# Reshaping a nanobody against a reactive intermediate/imine deaminase

The target is a reactive intermediate/imine deaminase from unclassified Betaproteobacteria.

Target sequence: MIPVDPHTGERLHGTLTSEAHVIFGNLKLLLEAAGSSLDRLVQVHALIYDSIEYDVLNRVYRQYVANGPPARTVWSAQIEAGFKVQLDVIAAA

Starting nanobody, numbered sequentially along the chain: QVQLVESGGGLVQAGGSLRLSCAASGFSISTDRVYWYRQAPGKEREWVAAIDGSGSYTEYADSVKGRFTISRDNAKNTVYLQMNSLKPEDTAVYYCYVQYRGAYWGQGTQVTVSA

In silico complex, binder last:
Amino acid sequence: MIPVDPHTGERLHGTLTSEAHVIFGNLKLLLEAAGSSLDRLVQVHALIYDSIEYDVLNRVYRQYVANGPPARTVWSAQIEAGFKVQLDVIAAA
Amino acid sequence: QVQLVESGGGLVQAGGSLRLSCAASGFSISTDRVYWYRQAPGKEREWVAAIDGSGSYTEYADSVKGRFTISRDNAKNTVYLQMNSLKPEDTAVYYCYVQYRGAYWGQGTQVTVSA
């Protein structure tokens, strides 16, 4: 998942912090519509555009993923459209 | 229904100041992270600033850091963007955005900074 407006698909570029908050907000909406929640995450796969911002990712991440943390992998890579962060998740139903 | 209404835009000379307001209705903004974005003609929307629900954490794009200040007044259910030392490159439509049980935008308010 990349930081987009879930209704229009409009790209919402920013800092890694702002992009991550948009993504987590969208994940929360998506999971709740599916009868799940952020508390039911089992796996998180994170891409960040630059490993120097690893601590920035962690600061946002722990605001949303506090209880029984999922398995997490963090990679550094160029992300589509020049985004600074992408999250892909698996959650229990 | 959830609604956001921006106001306070206008025409100002470079070096001037404006204060934008984002008034929320249909929900309490007091616990929500609120963002300001802007969009200049022919460009994608660009993030400007954000404030968390507590008001204690704020963040700014590098292009506005030190000149803009985001704040909230929960009694008025409103978020503000104080814009100082305005430059022509700050000319854009400014939008507030919130992810309260959905993705909601205001209608936008035009800011025009003349040289």
């Amino acid at each position: 998942m990349i930081p987009v407006d879930p209704h229009t698909g409009e790209r919402l570029h920013g800092t890694l912090t702002s992009e991550a908050h948009v993504i987590f907000g969208n994940l929360k909406l998506l999971l709740e519509a599916a009868g799940s929640s952020l508390d039911r995450l089992v796996q998180v796969h994170a891409l960040i555009y630059d490993s120097i911002e690893y601590d920035v990712l962690n600061r946002v991440y722990r605001q949303y993923v506090a209880n029984g943390p999922p398995a997490r992998t963090v990679w550094s890579a160029q992300i589509e459209a020049g985004f600074k962060v992408q999250l892909d998740v698996i959650a229990a139903a | 229904q959830v609604q956001l209404v921006e106001s306070g835009g206008g025409l100002v000379q470079a070096g001037g100041s404006l204060r934008l307001s984002c008034a929320a209705s249909g929900f309490s903004i007091s616990t929500d992270r609120v963002y300001w974005y802007r969009q200049a003609p022919g460009k994608e929307r660009e993030w400007v600033a954000a404030i968390d629900g507590s008001g204690s954490y704020t963040e700014y794009a590098d292009s506005v850091k030190g000149r803009f200040t985001i704040s909230r007044d929960n009694a008025k259910n409103t978020v503000y963007l104080q814009m100082n030392s305005l430059k022509p490159e700050d000319t854009a439509v400014y939008y507030c955005y919130v992810q309260y049980r959905g993705a909601y935008w205001g209608q936008g308010t035009q800011v025009t900074v003349s040289a």

All structures and outcomes here are computed, and none of the predicted effects on binding has been checked by experiment.

## CDR1, CDR3 and the target's helix

The first design puts tyrosine in place of the binder's Arg33, which rests against target His21, and phenylalanine in place of Tyr97, which touches target Leu12. It scores far below the start. No reliable complex emerges, and the two changes cannot be judged separately.

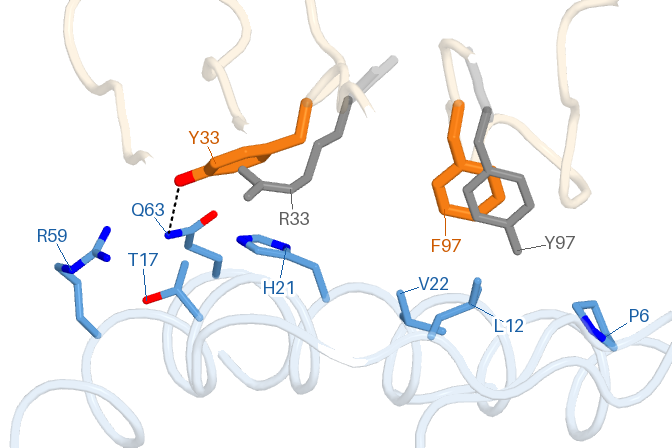
Tyrosine in place of Arg33 and phenylalanine in place of Tyr97 near target His21 and Leu12, with old side chains gray, new ones orange and target residues blue. Here and below, any dashes link polar atoms that lie close in one sampled model; the description keeps to bonds found in a majority of the models.

Next come asparagine in place of Gln99 and phenylalanine in place of Tyr100. Gln99 touches target Val22 and Gly25 and hydrogen-bonds to Asn26 and the Val22 backbone, while Tyr100 has no lasting contact. The pair scores above the start and becomes the working design. Asn99 keeps both hydrogen bonds, and Phe100 lies against target Lys28 and Tyr64, its backbone hydrogen-bonding to Lys28. The binder's Tyr35 also gains a hydrogen bond to the Val22 backbone. A shorter amide may let the helix sit closer, though either change could be responsible.

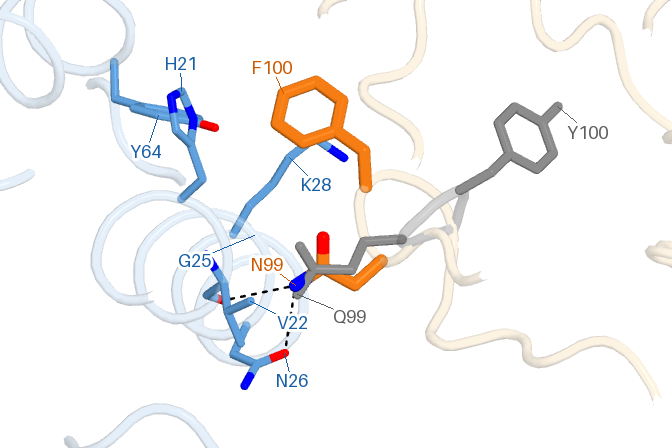
Asparagine in place of Gln99 and phenylalanine in place of Tyr100, with target Val22, Gly25, Asn26, Lys28 and Tyr64.

Lysine in place of Arg33, the partner of target His21, is paired with tryptophan in place of Phe100, the partner of target Lys28 and Tyr64. This scores far below the working design and has no dependable binding geometry. The larger ring may not fit, or lysine may be a poor substitute for arginine's flat tip.

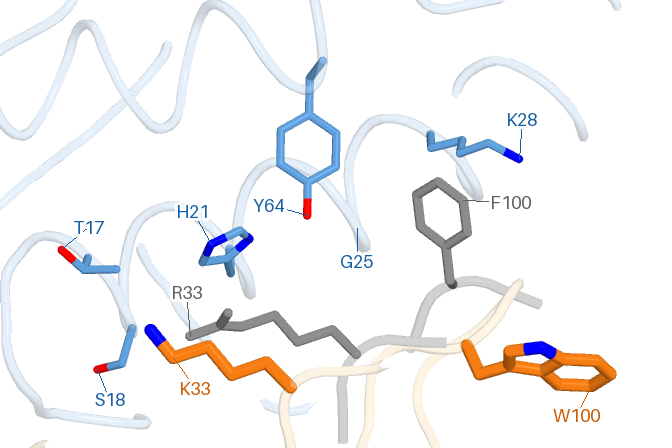
Lysine in place of Arg33 and tryptophan in place of Phe100, near target His21, Lys28 and Tyr64.

## CDR2 and the helix-facing side chains

Isoleucine in place of Thr58 alters a CDR2 residue with no stable target contact. The design scores below the working one. Isoleucine makes no steady contact either, so the interface offers no explanation.

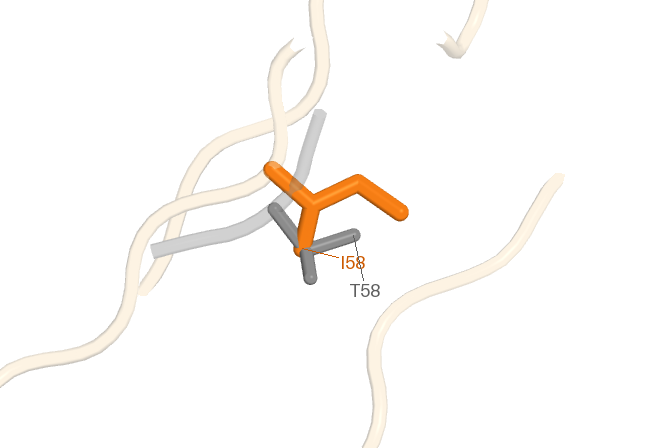
Isoleucine in place of Thr58, with no target residue close enough to draw.

The binder's Tyr35 lies against target His21 and Val22 and hydrogen-bonds to the Val22 backbone. With isoleucine in place of Tyr35, the design scores below the working one. Isoleucine only grazes target Ser18 and Val22. Binder Trp47 gains a hydrogen bond to Ser18, but that apparently cannot make up for the lost ring and hydroxyl.

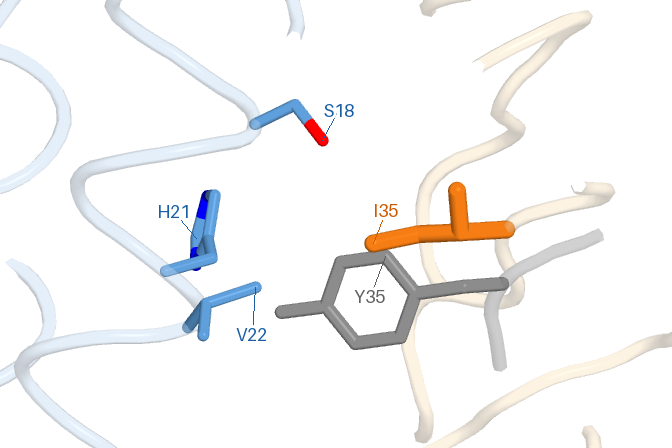
Isoleucine in place of Tyr35, beside target Ser18, His21 and Val22.

Histidine in place of Tyr57 changes a ring that just brushes target Thr17. The result is about level with the working design, which keeps tyrosine. His57 has no steady contact, and binder Glu59 loses its hydrogen bond to target Thr15, seemingly at little cost here.

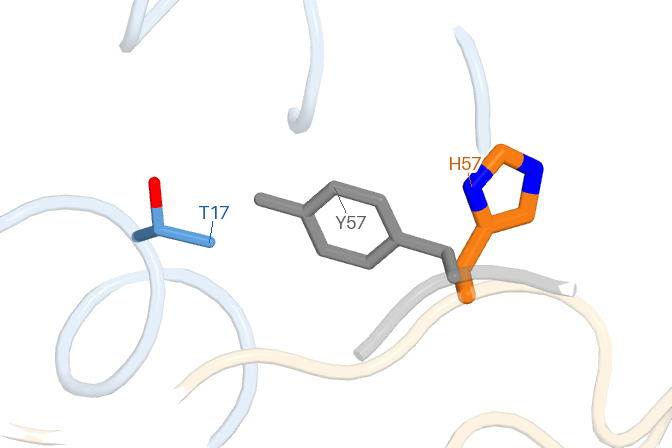
Histidine in place of Tyr57, near target Thr17.

## CDR3 between the helix and the N-terminal loop

Tyrosine in place of Asn99 comes with tryptophan in place of Gly102. Asn99 bonds to target Val22 and Asn26 beside Gly25, and Gly102 skims target Leu29. The combination scores far below the working design. It finds no convincing position on the target, plausibly because two large rings crowd a space that held small residues.

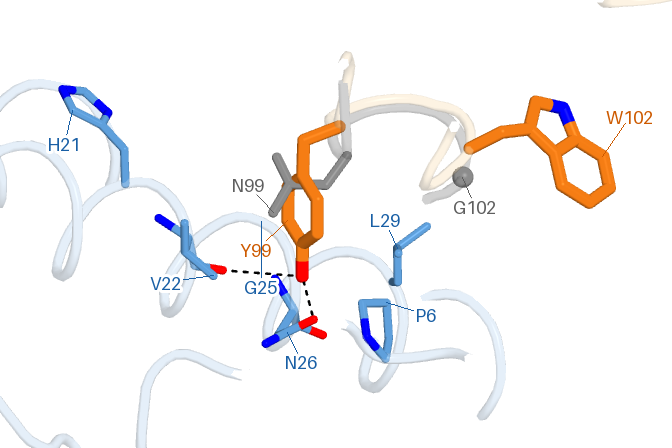
Tyrosine in place of Asn99 and tryptophan in place of Gly102, near target Val22, Gly25, Asn26 and Leu29.

Phenylalanine in place of Tyr97, against target Leu12, now appears alone. It scores above the working design and is carried forward. Phe97 keeps the Leu12 contact, and binder Trp105 settles against target Asp5, although Phe100 loses touch with Tyr64. Only a hydroxyl has been removed, which suggests that this greasy spot prefers a nonpolar ring.

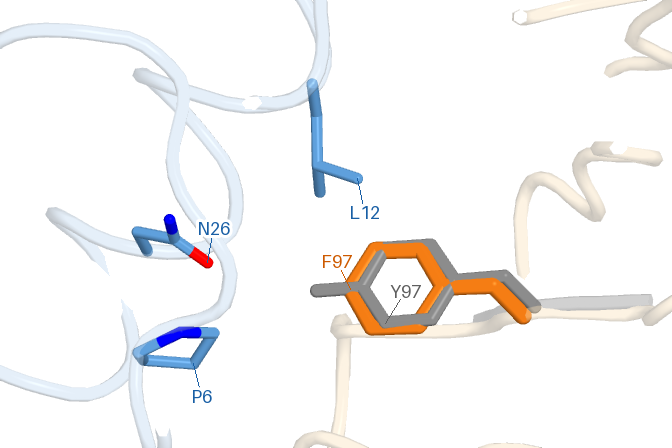
Phenylalanine in place of Tyr97, with target Pro6, Leu12 and Asn26.

## Around His21 and Thr17

Tyrosine in place of Arg33, the neighbor of target His21, also gets a design to itself. It scores far below the working design, with no trustworthy complex. In this setting the change is harmful on its own, for reasons the contacts do not reveal.

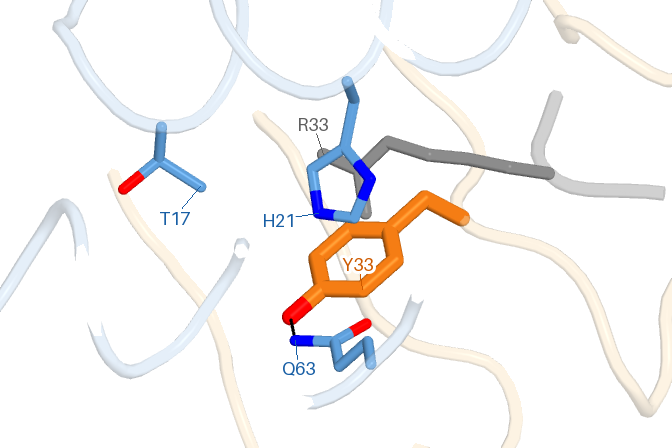
Tyrosine in place of Arg33, near target Thr17, His21 and Gln63.

Histidine in place of Tyr57 returns, now that the tyrosine sits firmly against target Thr17. This time the design scores far below the working one. His57 makes no lasting contact, and the binder loses both Glu59's hydrogen bond to Thr15 and Trp105's contact with Asp5. The same change probably costs more because the tyrosine now contributes more.

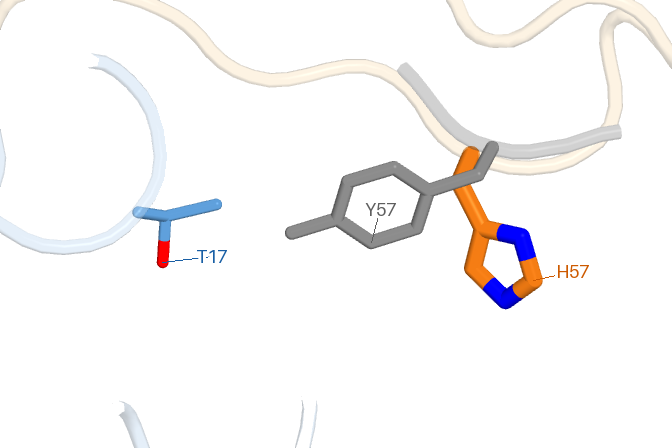
Histidine in place of Tyr57, with target Thr17.

## CDR3 and its surroundings

Tyrosine in place of Phe97, against target Leu12, accompanies serine in place of Phe100, against target Lys28. Together they score below the working design. Tyr97 still meets Leu12, but Ser100 hardly reaches Lys28 or Leu29, and the binder's Tyr57 and Trp105 lose their contacts with Thr17 and Asp5. Since this also undoes the gain at position 97, serine's share is uncertain.

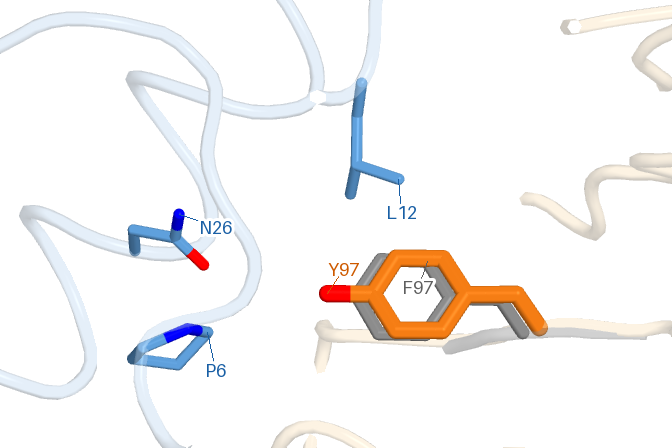
Tyrosine in place of Phe97, near target Pro6, Leu12 and Asn26.

The binder's Ala103 nestles against target Pro6, its backbone hydrogen-bonding to His7. Leucine in place of Ala103, combined with tyrosine in place of Arg33 beside target His21, scores far below the working design. The binding arrangement is unresolved. Tyr33 does that unaided, so little can be concluded about leucine.

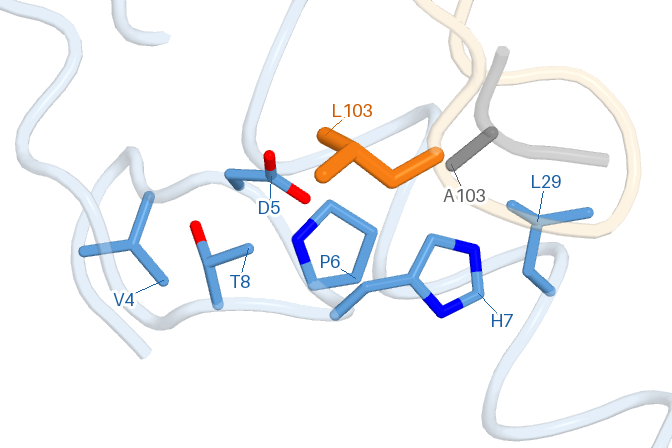
Leucine in place of Ala103, laid onto the earlier design's pose, near target Asp5, Pro6 and His7.

Asparagine in place of Ala103 is a single change at that same contact with target Pro6 and His7. It scores below the working design. Asn103 touches both residues and hydrogen-bonds to target Asn26, but the backbone bond to His7 disappears, as does Trp105's contact with Asp5. A larger side chain may nudge the loop out of position.

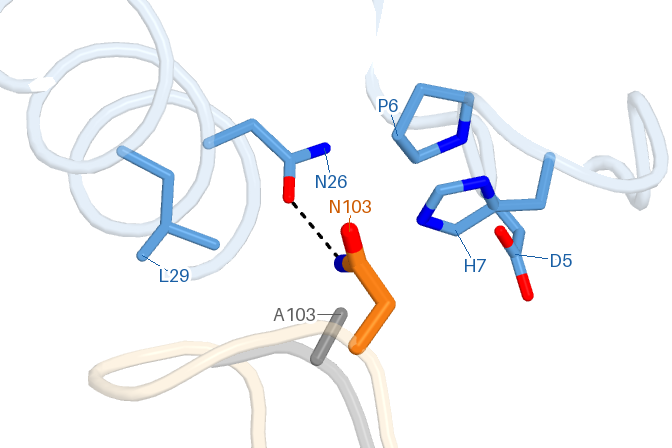
Asparagine in place of Ala103, with target Pro6, His7 and Asn26.

## CDR1 and CDR3 together

Leucine in place of Ile29 changes a CDR1 residue with no persistent target contact. It scores about the same, and the working design retains isoleucine. Leucine also stays off the target, as fits a conservative change outside the interface.

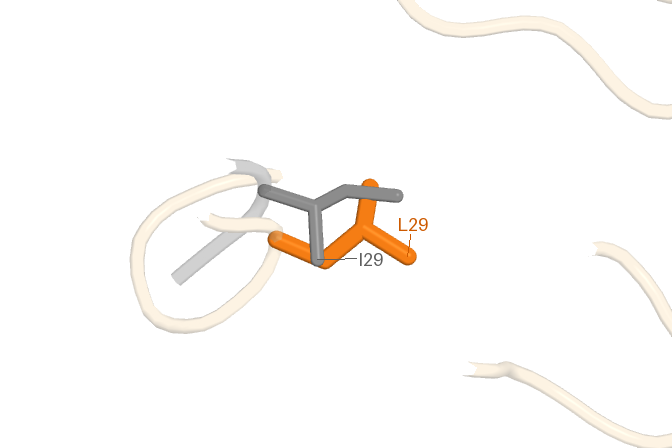
Leucine in place of Ile29, with no target residue near enough to show.

Arginine in place of Tyr35, which bonds to the backbone of target His21 and Val22, joins phenylalanine in place of Ala103, beside target Pro6 and His7. The design scores far below the working one and yields no credible complex. Both positions have already responded poorly to other single changes, so either could be the cause.

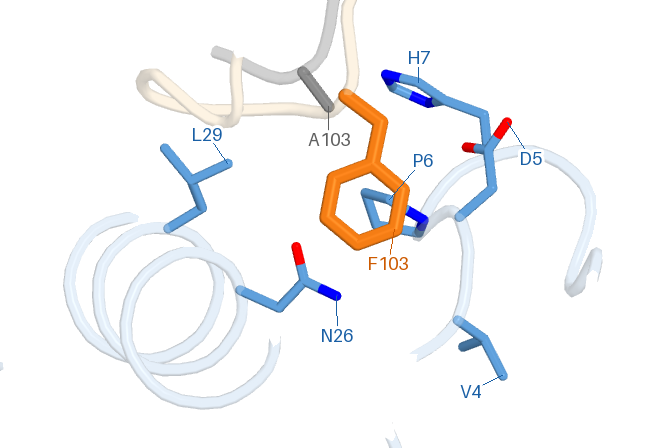
Phenylalanine in place of Ala103, laid onto the earlier design's pose, near target Asp5, Pro6 and His7.

Glutamine in place of Asn99 restores the original residue at the contact with target Val22, Gly25 and Asn26. It scores far below the working design. Gln99 makes the same hydrogen bonds, but binder Tyr35 loses its contact with His21 and its bond to the Val22 backbone, and Tyr57 leaves Thr17. The extra methylene seems to hold the helix away from neighboring residues, supporting a role for Asn99 in the earlier gain.

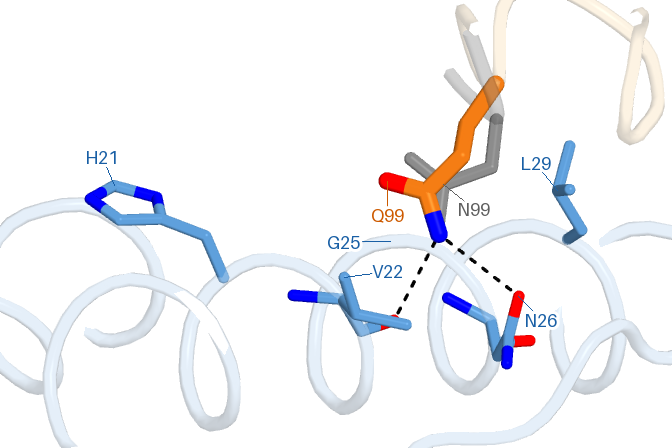
Glutamine in place of Asn99, with target His21, Val22, Gly25 and Asn26.

Tyrosine in place of Arg33, at target His21, is now paired with tyrosine in place of Ala103, at target Pro6 and His7. This scores far below the working design. Tyr33 meets His21, and Tyr103 spreads across Asp5, Pro6 and His7, but the backbone bond to His7 and Trp105's contact with Asp5 are gone. Bulk at 103 may disturb the loop, though Tyr33 could account for the drop.

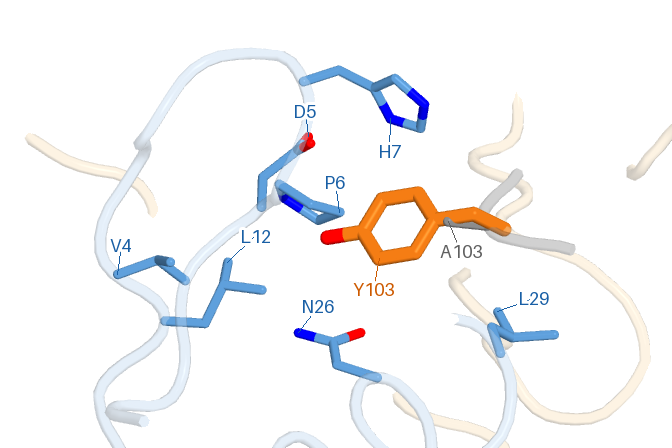
Tyrosine in place of Ala103, alongside target Asp5, Pro6 and His7.

Another design combines tyrosine in place of Arg33, against target His21, with threonine in place of Arg101, which only brushes target Leu29. It scores far above the working design and replaces it. Tyr33 rests on His21, and Thr101 still just skims Leu29. Binder Phe100 regains Tyr64 and Ala103 fits against His7, while Phe97 leaves Leu12. Because Tyr33 alone fares so poorly, Thr101 makes the difference between those two designs, although it is never tried without Tyr33. Removing a long, charged side chain may help CDR3 settle near target Lys28, but its own contacts do not explain the gain.

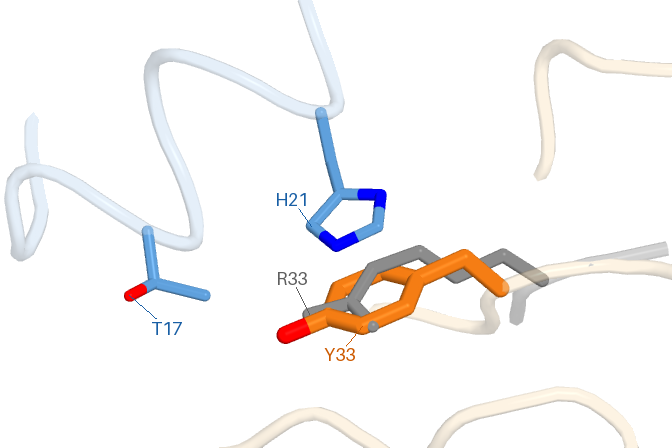
Tyrosine in place of Arg33, beside target Thr17 and His21.

## The whole interface

That design is the best overall, scoring far above the start with a confidently predicted interface. It carries Tyr33, Phe97, Asn99, Phe100 and Thr101.

Final sequence: QVQLVESGGGLVQAGGSLRLSCAASGFSISTDYVYWYRQAPGKEREWVAAIDGSGSYTEYADSVKGRFTISRDNAKNTVYLQMNSLKPEDTAVYYCFVNFTGAYWGQGTQVTVSA

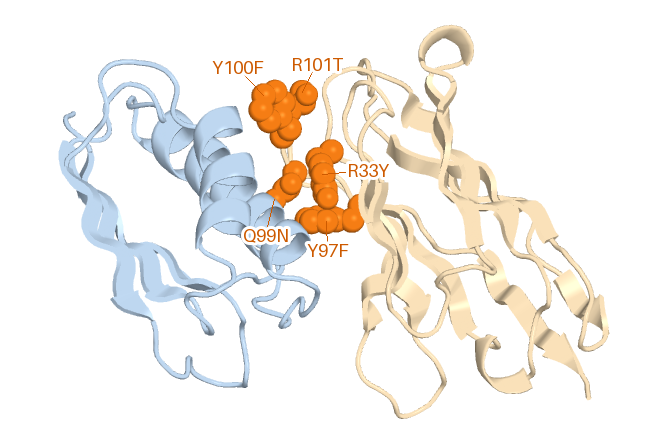
The final complex, with the target pale blue, the binder pale orange and side chains that differ from the start as orange spheres.

Along the target's helix, the predictions favor binder Tyr35, whose ring and hydroxyl engage His21 and Val22, and a short amide, Asn99, bonding to Val22 and Asn26. Tyr57 covers target Thr17, while Phe100 lies against target Lys28 and Tyr64. Tyr33 suits target His21, but is favored only alongside Thr101.

At the target's N-terminal loop, they favor nonpolar Phe97 near Pro6 and a small Ala103 that preserves the backbone bond to His7. Unchanged binder residues complete the surface: Tyr37 and Trp105 meet Leu12, Trp105 also bonds to Asp5, Arg45 forms a salt bridge with Glu10, and Trp47 and Glu59 hold the region around Thr15.

The predictions argue against longer side chains at 99 or 103, giving up the tyrosines at 35 and 57, isoleucine at 58, and Tyr33 while Arg101 remains.